# Fitting a minibinder along a helical site on a DUF4845 protein

A phenylalanine juts from one end of this binding site, offering its ring to a partner. Beyond it, the helical surface runs through small and aliphatic residues to a group of tyrosines and an acidic patch. The target is a bacterial DUF4845 domain-containing protein.

Target sequence: MYRDPSACAARHGERGGARLKFLIVAALIATAAYAGYQYVPVAYNAYLFRDFMQESVDKAVALNHNGDWVREQLSKSAGEYGVPQTAKITPSQSDGSHAEVRVQFTRDIPLLPGYTYQYEFDHTAKSREVIVH

The 79-residue minibinder meets it with two helices and begins as: SPHAMARMIRRARKAAKLKELLKGFFKTLFSLYKEAYRAYKAGNDSDEKWMSLIKKTIKALKDFFKQHMEILEEPDHHQ

Here is the predicted structure of the unmutated complex.
């Protein structure tokens, strides 16, 4: 097949079209990877914090602690789970054998360049009644 | 304590599922990158091809978020 140096230069215009489309797709792929990478730690830490809330209310009942104790435990560890200082921690105790706590906050996750997703956390943990052996 | 052990196992299982999901997600993105690069090297200027790659990338991200939430919201097994 004949190759013309001038045809090579003219084909840069056509390859410029494929080059641009490739750059757009590559940027989209990189952005998707970034979003996944940013979201996973936040969501997993929220899961761990829900588990910690459950542990704290169960301990409060087992050790006869009040709701202020639960709030203190959650506040001390909040930073480890990425829970902001502005989080609303609402303890509640309906009787001496039950404890409950509700935590509410929002957290901004930079999922994409120029786009921040507002992750909302609202979870209530209640002490467990029975320990099965 | 048995309760501390059960929590550690549950957390480890969830972490393992999320790790595998993340690995699969990045493998999918890398495969899409390779497909895009091959199309670029071939000089493929077809709008159909490049729109397909865009759609596949968006679907991969949507599927990833859906599956990630399903893993975190999955009820824990009680032994």
């Amino acid at each position: 097949m004949y190759r013309d140096p001038s045809a090579c230069a003219a084909r840069h215009g056509e390859r410029g079209g494929a080059r641009l489309k490739f750059l757009i797709v590559a940027a989209l792929i990189a952005t998707a990877a970034y979003a996944g990478y940013q979201y996973v730690p936040v969501a997993y830490n929220a899961y761990l914090f829900r588990d910690f809330m459950q542990e704290s209310v169960d301990k409060a009942v087992a050790l006869n602690h009040n709701g202020d104790w639960v709030r203190e435990q959650l506040s001390k560890s909040a930073g480890e789970y990425g829970v902001p200082q502005t989080a609303k921690i609402t303890p509640s105790q309906s009787d001496g054998s039950h404890a409950e706590v509700r935590v509410q906050f929002t957290r901004d996750i930079p999922l994409l360049p120029g786009y921040t997703y507002q992750y909302e956390f609202d979870h209530t943990a209640k002490s467990r009644e029975v320990i099965v052996h | 304590s048995p309760h501390a052990m059960a929590r550690m196992i549950r957390r480890a299982r969830k972490a393992a599922k999320l790790k595998e999901l993340l690995k699969g997600f990045f493998k999918t993105l890398f495969s899409l990158y390779k497909e895009a690069y091959r199309a670029y090297k071939a000089g493929n200027d077809s709008d159909e091809k490049w729109m397909s790659l865009i759609k596949k990338t968006i679907k991969a991200l949507k599927d990833f978020f859906k599956q990630h939430m399903e893993i975190l919201e999955e009820p824990d097994h009680h032994q």

All structures and effects on binding here are computed rather than measured, with each outcome judged from a predicted interface. Every round mutates the working design, the best so far, and is compared with it.

## Helix 2 and the surface around target Y39

Round 1 makes L53V/M69I in the binder's second helix. L53 rests on the target's V25, while M69 only grazes its Y39. The variant is predicted to be about as able to bind as before, so the starting design stays. V53 keeps its contact and I69 finds no steady partner, suggesting that little is at stake in these conservative swaps.

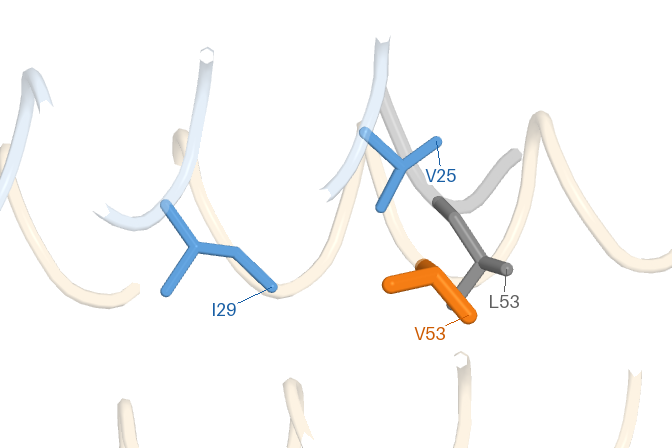
L53V beside target V25 and I29, with the old side chain gray, the new one orange and target residues blue. Here and below, any dashes link polar atoms that lie close in one sampled model; the text follows the consensus of the predictions, so the two can differ.

Round 2 tries A15Y/Y37Q/M69D. Binder A15 and M69 brush the target's Y44 and Y39, respectively, and binder Y37 lies against target F22. Predicted affinity is roughly level, and nothing is kept. Y15 now packs against target Y44 and D69 hydrogen-bonds to target Y39, but Q37 hardly reaches the phenylalanine. The gains and the loss may cancel.

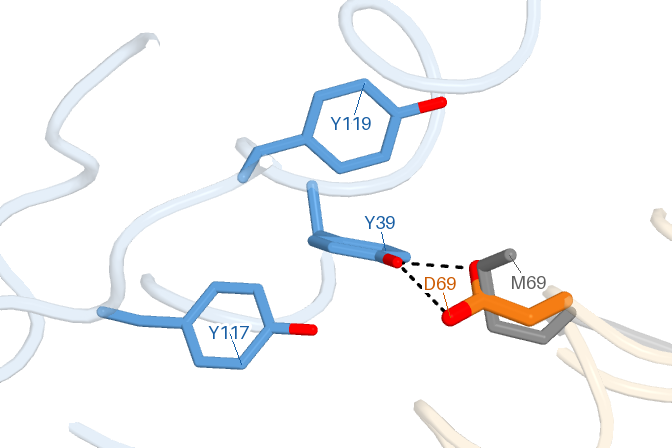
M69D with target Y39, Y117 and Y119.

Round 3 introduces N44D/F64N. N44, in the binder's loop, skims target A18, and F64 covers target G36 and V40. Modelled binding is essentially unchanged, and so is the working design. D44 remains marginal, and N64 loses the ring's contacts. New contacts from the binder's F65 backbone to target Y39 and from its M69 to target Y119 may compensate.

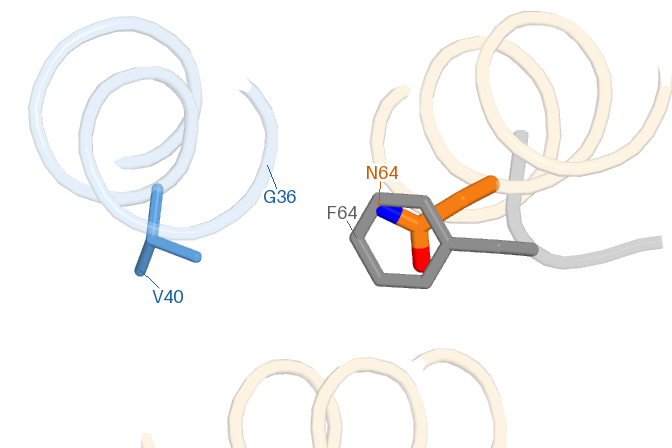
F64N with target G36 and V40.

Round 4 pairs F65M/M69E. F65 sits against the target's Y39 and L111, while M69 makes only glancing contact with that tyrosine. The predicted effect on binding is favorable, and both mutations enter the working design. M65 keeps both partners, E69 hydrogen-bonds to target Y39, and binder R10 gains a hydrogen bond to target Y47. A carboxylate suits a tyrosine hydroxyl, but D69 also bonded to Y39 in round 2 without a net gain, so that bond may not be the whole explanation.

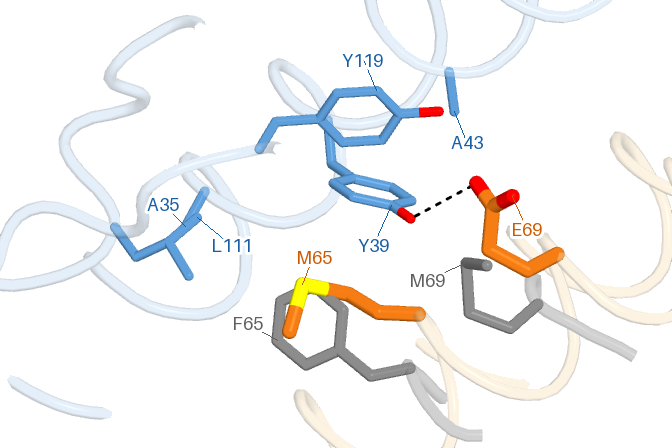
F65M/M69E among target A35, Y39, A43, L111 and Y119.

## The small residues at the center

Round 5 makes F25V/F26Y. F25 lightly touches the target's A32, A33 and G36, and F26 rests on its A33. With these mutations, binding would probably be compromised, and they are dropped. V25 has no steady contact, and Y26 merely grazes target Y37. Because alanine and glycine protrude so little, this surface may need nonpolar side chains that reach across to it.

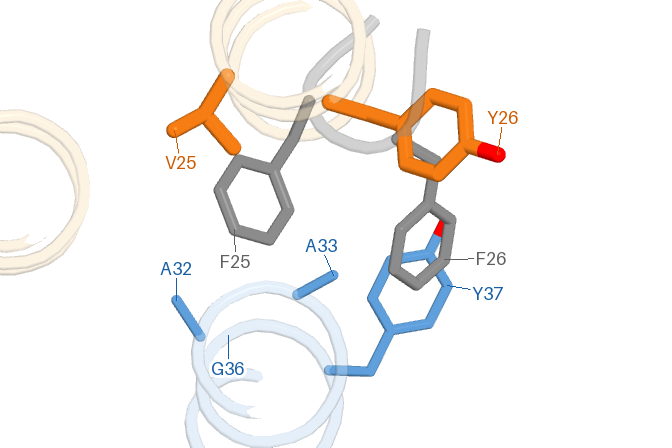
F25V/F26Y opposite target A32, A33, G36 and Y37.

Round 6 combines K14H/L29Q/L61Y. K14 leans on target Y47, L29 on target I29, A32 and A33, and L61 on target A35 and L111. The variant is predicted to be far less able to bind and is discarded. H14 keeps its partner, Q29 barely meets the surface, and Y61 lies on target A32 and A35. Binder R10 also loses its bond to target Y47. A polar amide and a bulky ring may both fit this nonpolar stretch poorly, though their effects cannot be separated.

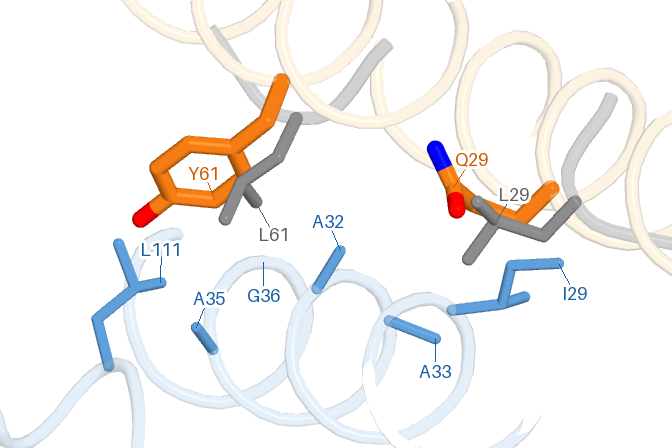
L29Q and L61Y with target I29, A32, A33, A35, G36 and L111.

## Target Y47 and its charged neighbors

Round 7 tests R11Y/L29V/E69L. R11 packs against target Y47 and L48 and forms a salt bridge with target D51. L29 covers target I29, A32 and A33, and E69 bonds to target Y39. The result is a predicted loss of affinity, so none is kept. Y11 retains the tyrosine contact and hydrogen-bonds to D51 without pairing charges, while V29 and L69 only skim the target. Any of these weakened interactions could contribute.

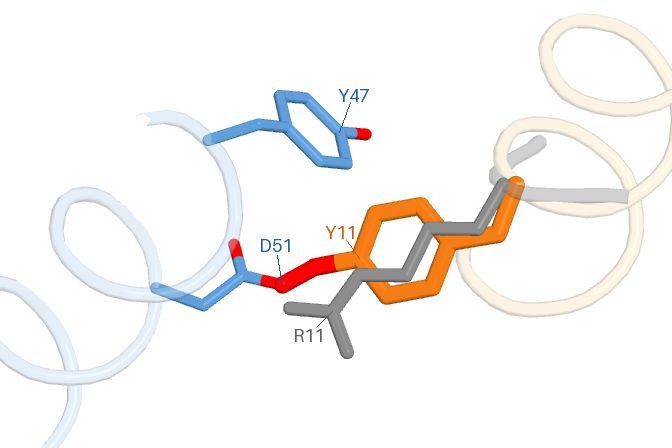
R11Y near target Y47 and D51, with the old binder laid onto the new pose.

Round 8 makes L22E/L72I. L22 just reaches target V40, and L72 lies across target A43, Y44 and Y47. Computed binding is about the same, and the working design stands. E22 packs against V40, presumably through its methylene groups, while I72 gives up Y44 but holds the other partners. These look like small, offsetting changes.

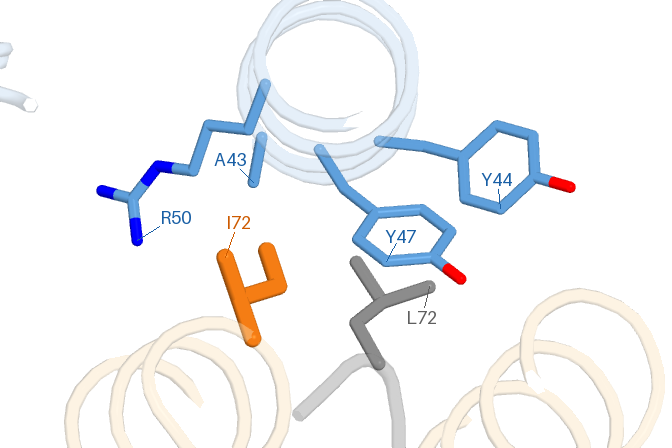
L72I with target A43, Y44, Y47 and R50.

Round 9 brings R10D/R11H/H68T. Both arginines form salt bridges with target D51 and touch target Y47, R11 also meets target L48, and H68 rests on target Y39. The effect on binding is predicted to be favorable, and all three are carried forward.

H11 packs against the target's Y47 and L48, hydrogen-bonds to its D51 and makes a backbone hydrogen bond with its Y44. D10 hardly touches the target, and T68 stays on Y39. Nearby, binder R7 gains a salt bridge to D51, and binder H3 engages target E55. Removing two crowded positive charges may let this end of helix 1 settle differently, but no single mutation can claim the gain.

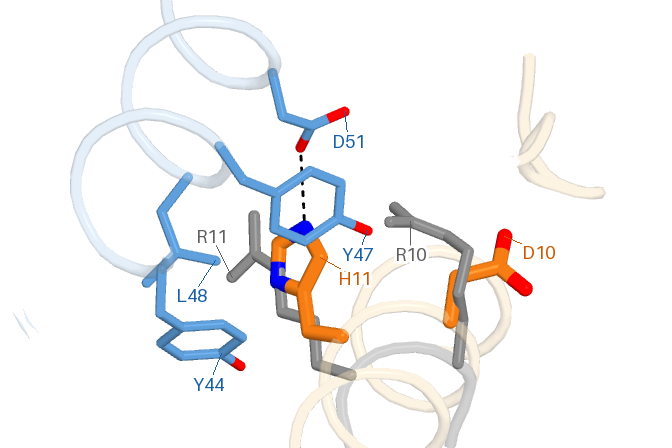
R10D and R11H beside target Y44, Y47, L48 and D51.

Round 10 tries Y40I/E69L/L72R. Y40 contacts target R19 and F22, E69 bonds to target Y39, and L72 spans target A43, Y44 and Y47. Binding would be expected to suffer badly, and the variant is set aside. I40 keeps its partners, but L69 has none. R72 makes hydrogen bonds with target R50 and Y119, yet brings its positive charge close to that of R50. Repulsion is a plausible cost, as are the bonds lost at binder positions 3, 11 and 69.

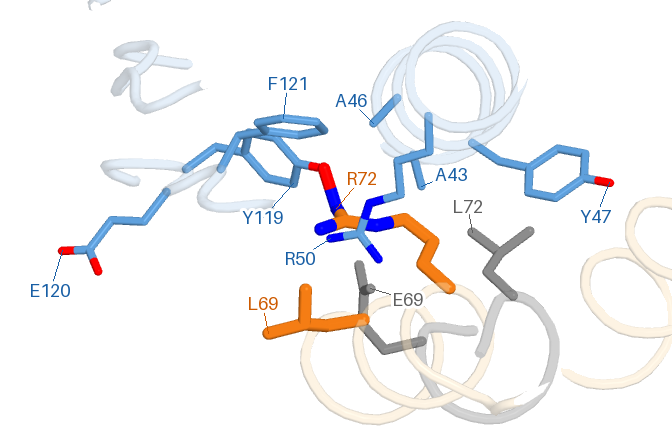
E69L and L72R with target residues including A43, Y47, R50 and Y119.

## The connecting loop and the two helical faces

Round 11 makes D45N/W50L. D45 touches target E14 and holds target K21 by a salt bridge and a backbone hydrogen bond. W50 covers target K21, F22 and V25. The variant is predicted to bind about equally well and is not adopted. N45 keeps the backbone bond and meets target A18, while L50 retains only K21. Binder A36 and L53 now pack against V25, perhaps making up for the missing ring.

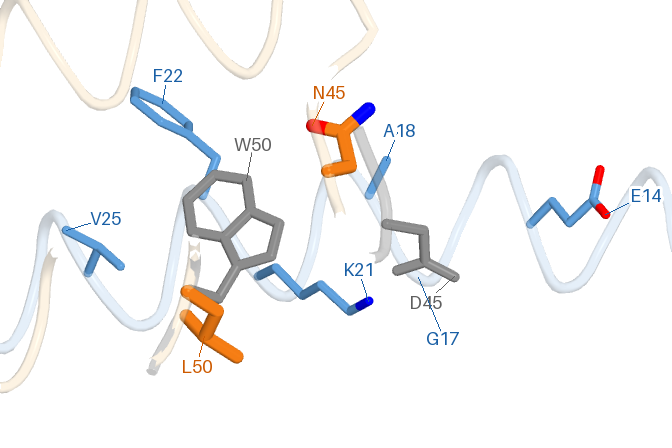
D45N/W50L with target E14, G17, A18, K21, F22 and V25.

Round 12 combines L29V/F64V/E69K. L29 rests on target A32 and A33, F64 on target G36 and V40, and E69 bonds to target Y39. Predicted affinity comes out near parity, leaving the working design in place. All three new side chains make only faint contact, but binder L22 and F25 gain packing nearby, which may compensate. Evidently neither L29V nor losing the Y39 bond is always costly.

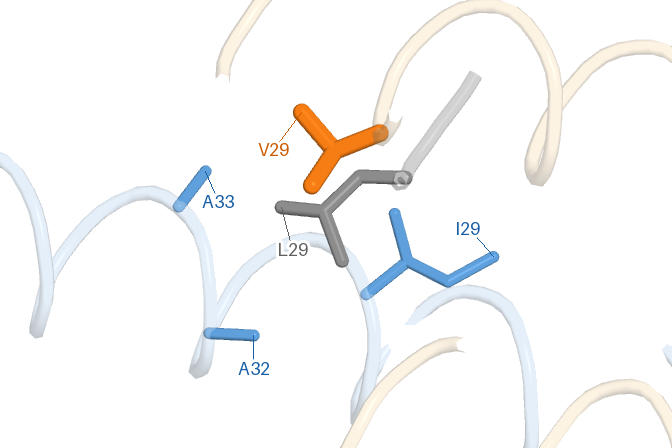
L29V opposite target I29, A32 and A33.

Round 13 tests F25L/N44D. F25 lies on target A32, and N44 brushes target A18. Modelled binding is little changed, and neither is retained. L25 only grazes target A32 and G36, and D44 stays peripheral. Added packing by binder L22 and L29 suggests that neighbors can share the job of covering the center.

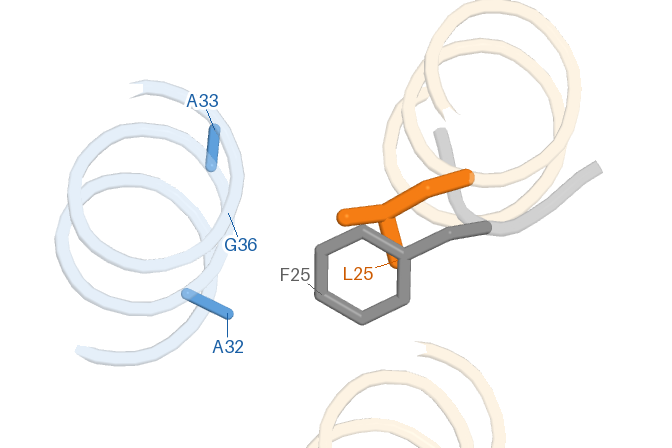
F25L with target A32, A33 and G36.

Round 14 introduces A12E/F64Y/M65W. A12 skims target Y44, F64 covers target G36 and V40, and M65 nestles against target Y39, L111 and Y117. The predicted effect is about neutral, so the working design remains. E12 makes no steady contact. Both new rings preserve the old packing, and W65 adds a hydrogen bond to Y39, while binder L61 leaves target A35. There seems to be room for bulk here, with no clear reward.

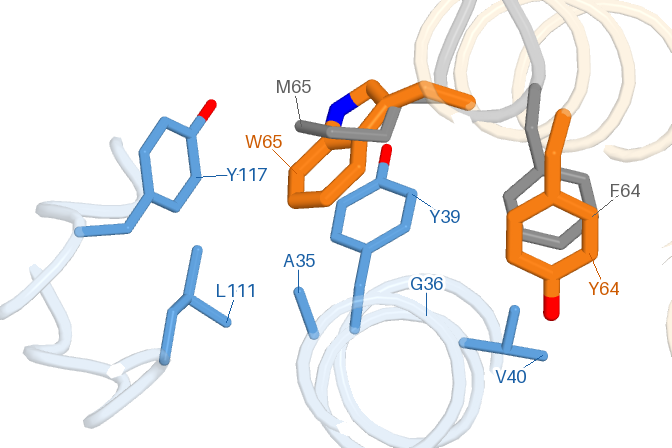
F64Y and M65W among target A35, G36, Y39, V40, L111 and Y117.

## Around target K21, F22 and the tyrosines

Round 15 makes W50Y/M65F. W50 contacts target K21, F22 and V25, and M65 contacts target Y39, L111 and Y117. Binding would probably be much the same, and the pair is not kept. Y50 preserves the tryptophan's contacts, while F65 holds only Y39. Restoring phenylalanine without apparent cost hints that methionine is not essential, although W50Y clouds the comparison.

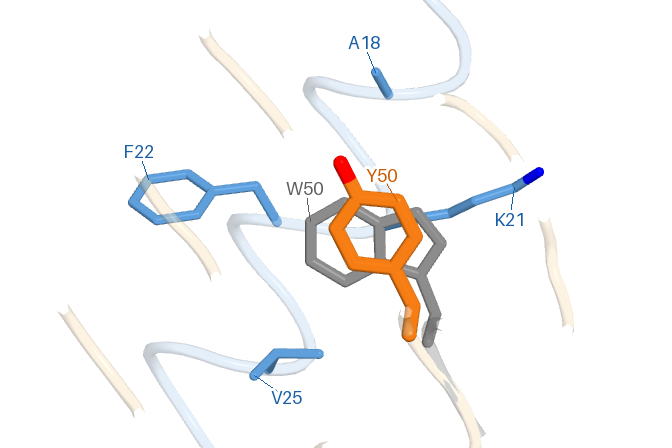
W50Y beside target A18, K21, F22 and V25.

Round 16 tries L18W/Y37W. L18 sits against target V40 and Y44, and binder Y37 against target F22. The variant is predicted to be much less able to bind and is dropped. Both tryptophans keep these partners, and W18 adds target A43. Further along, however, binder H3 loses target E55, and binder H11 loses its backbone bond with target Y44. The local contacts do not explain the loss, but the added bulk may displace helix 1.

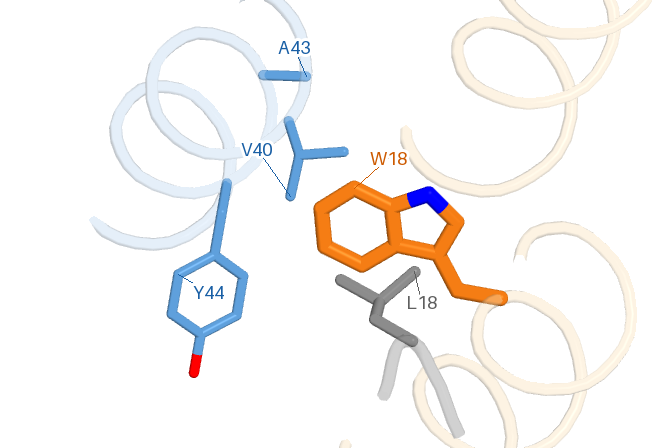
L18W with target V40, A43 and Y44.

Round 17 pairs D45Q/E69N. D45 touches target E14 and pairs with target K21, while E69 packs against and bonds to target Y39. Predicted affinity is about level, and the working design stays. Q45 has no steady contact, whereas N69 preserves the hydrogen bond. As in round 11, the loop's salt bridge appears dispensable, perhaps because binder D47 also pairs with K21.

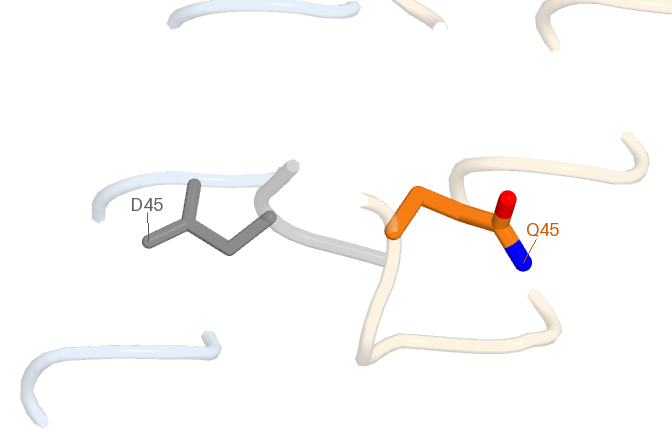
D45Q with the old binder laid onto the new pose and no target residue close enough to draw.

## The interface as a whole

The best design comes from round 9 and carries R10D/R11H/F65M/H68T/M69E. It is predicted to bind far better than the start, with a confidently modelled interface.

Final sequence: SPHAMARMIDHARKAAKLKELLKGFFKTLFSLYKEAYRAYKAGNDSDEKWMSLIKKTIKALKDFMKQTEEILEEPDHHQ

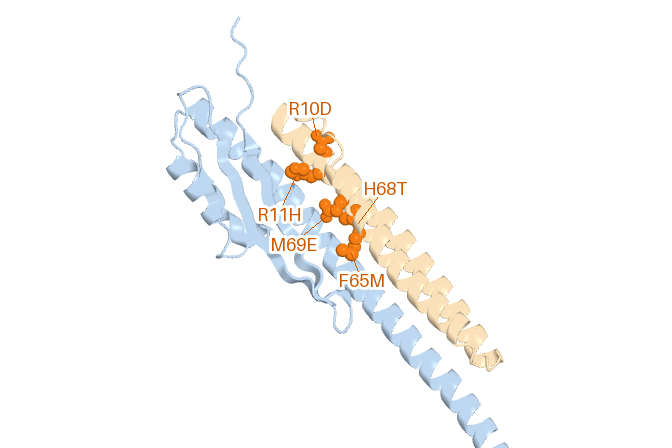
The final complex, with the target pale blue, the binder pale orange and side chains that differ from the start as orange spheres.

At the target's acidic end, the predictions favor hydrogen-bonding and positive side chains: binder H3, R7 and H11 facing D51 and E55, with H11 also packing against Y47 and L48. Across the center they favor nonpolar side chains, with leucines at binder positions 18, 29, 61 and 72 and phenylalanines at 25 and 26, though leucine can serve at 25. Beside target Y39, they favor a sizeable hydrophobic residue at 65 with glutamate at 69, where other polar residues are tolerated. Binder Y33, Y37, Y40 and W50 surround target F22 with rings, although position 50 accepts substitutes, as do 44, 45 and 64.

The predictions disfavor variants that put glutamine at 29 with tyrosine at 61, valine at 25 with tyrosine at 26, or tryptophans at 18 and 37. They also disfavor the combinations containing leucine at 69, one with tyrosine at 11 and the other with arginine at 72 beside target R50. Because these mutations come in groups, each warning applies most firmly to the full combination tested.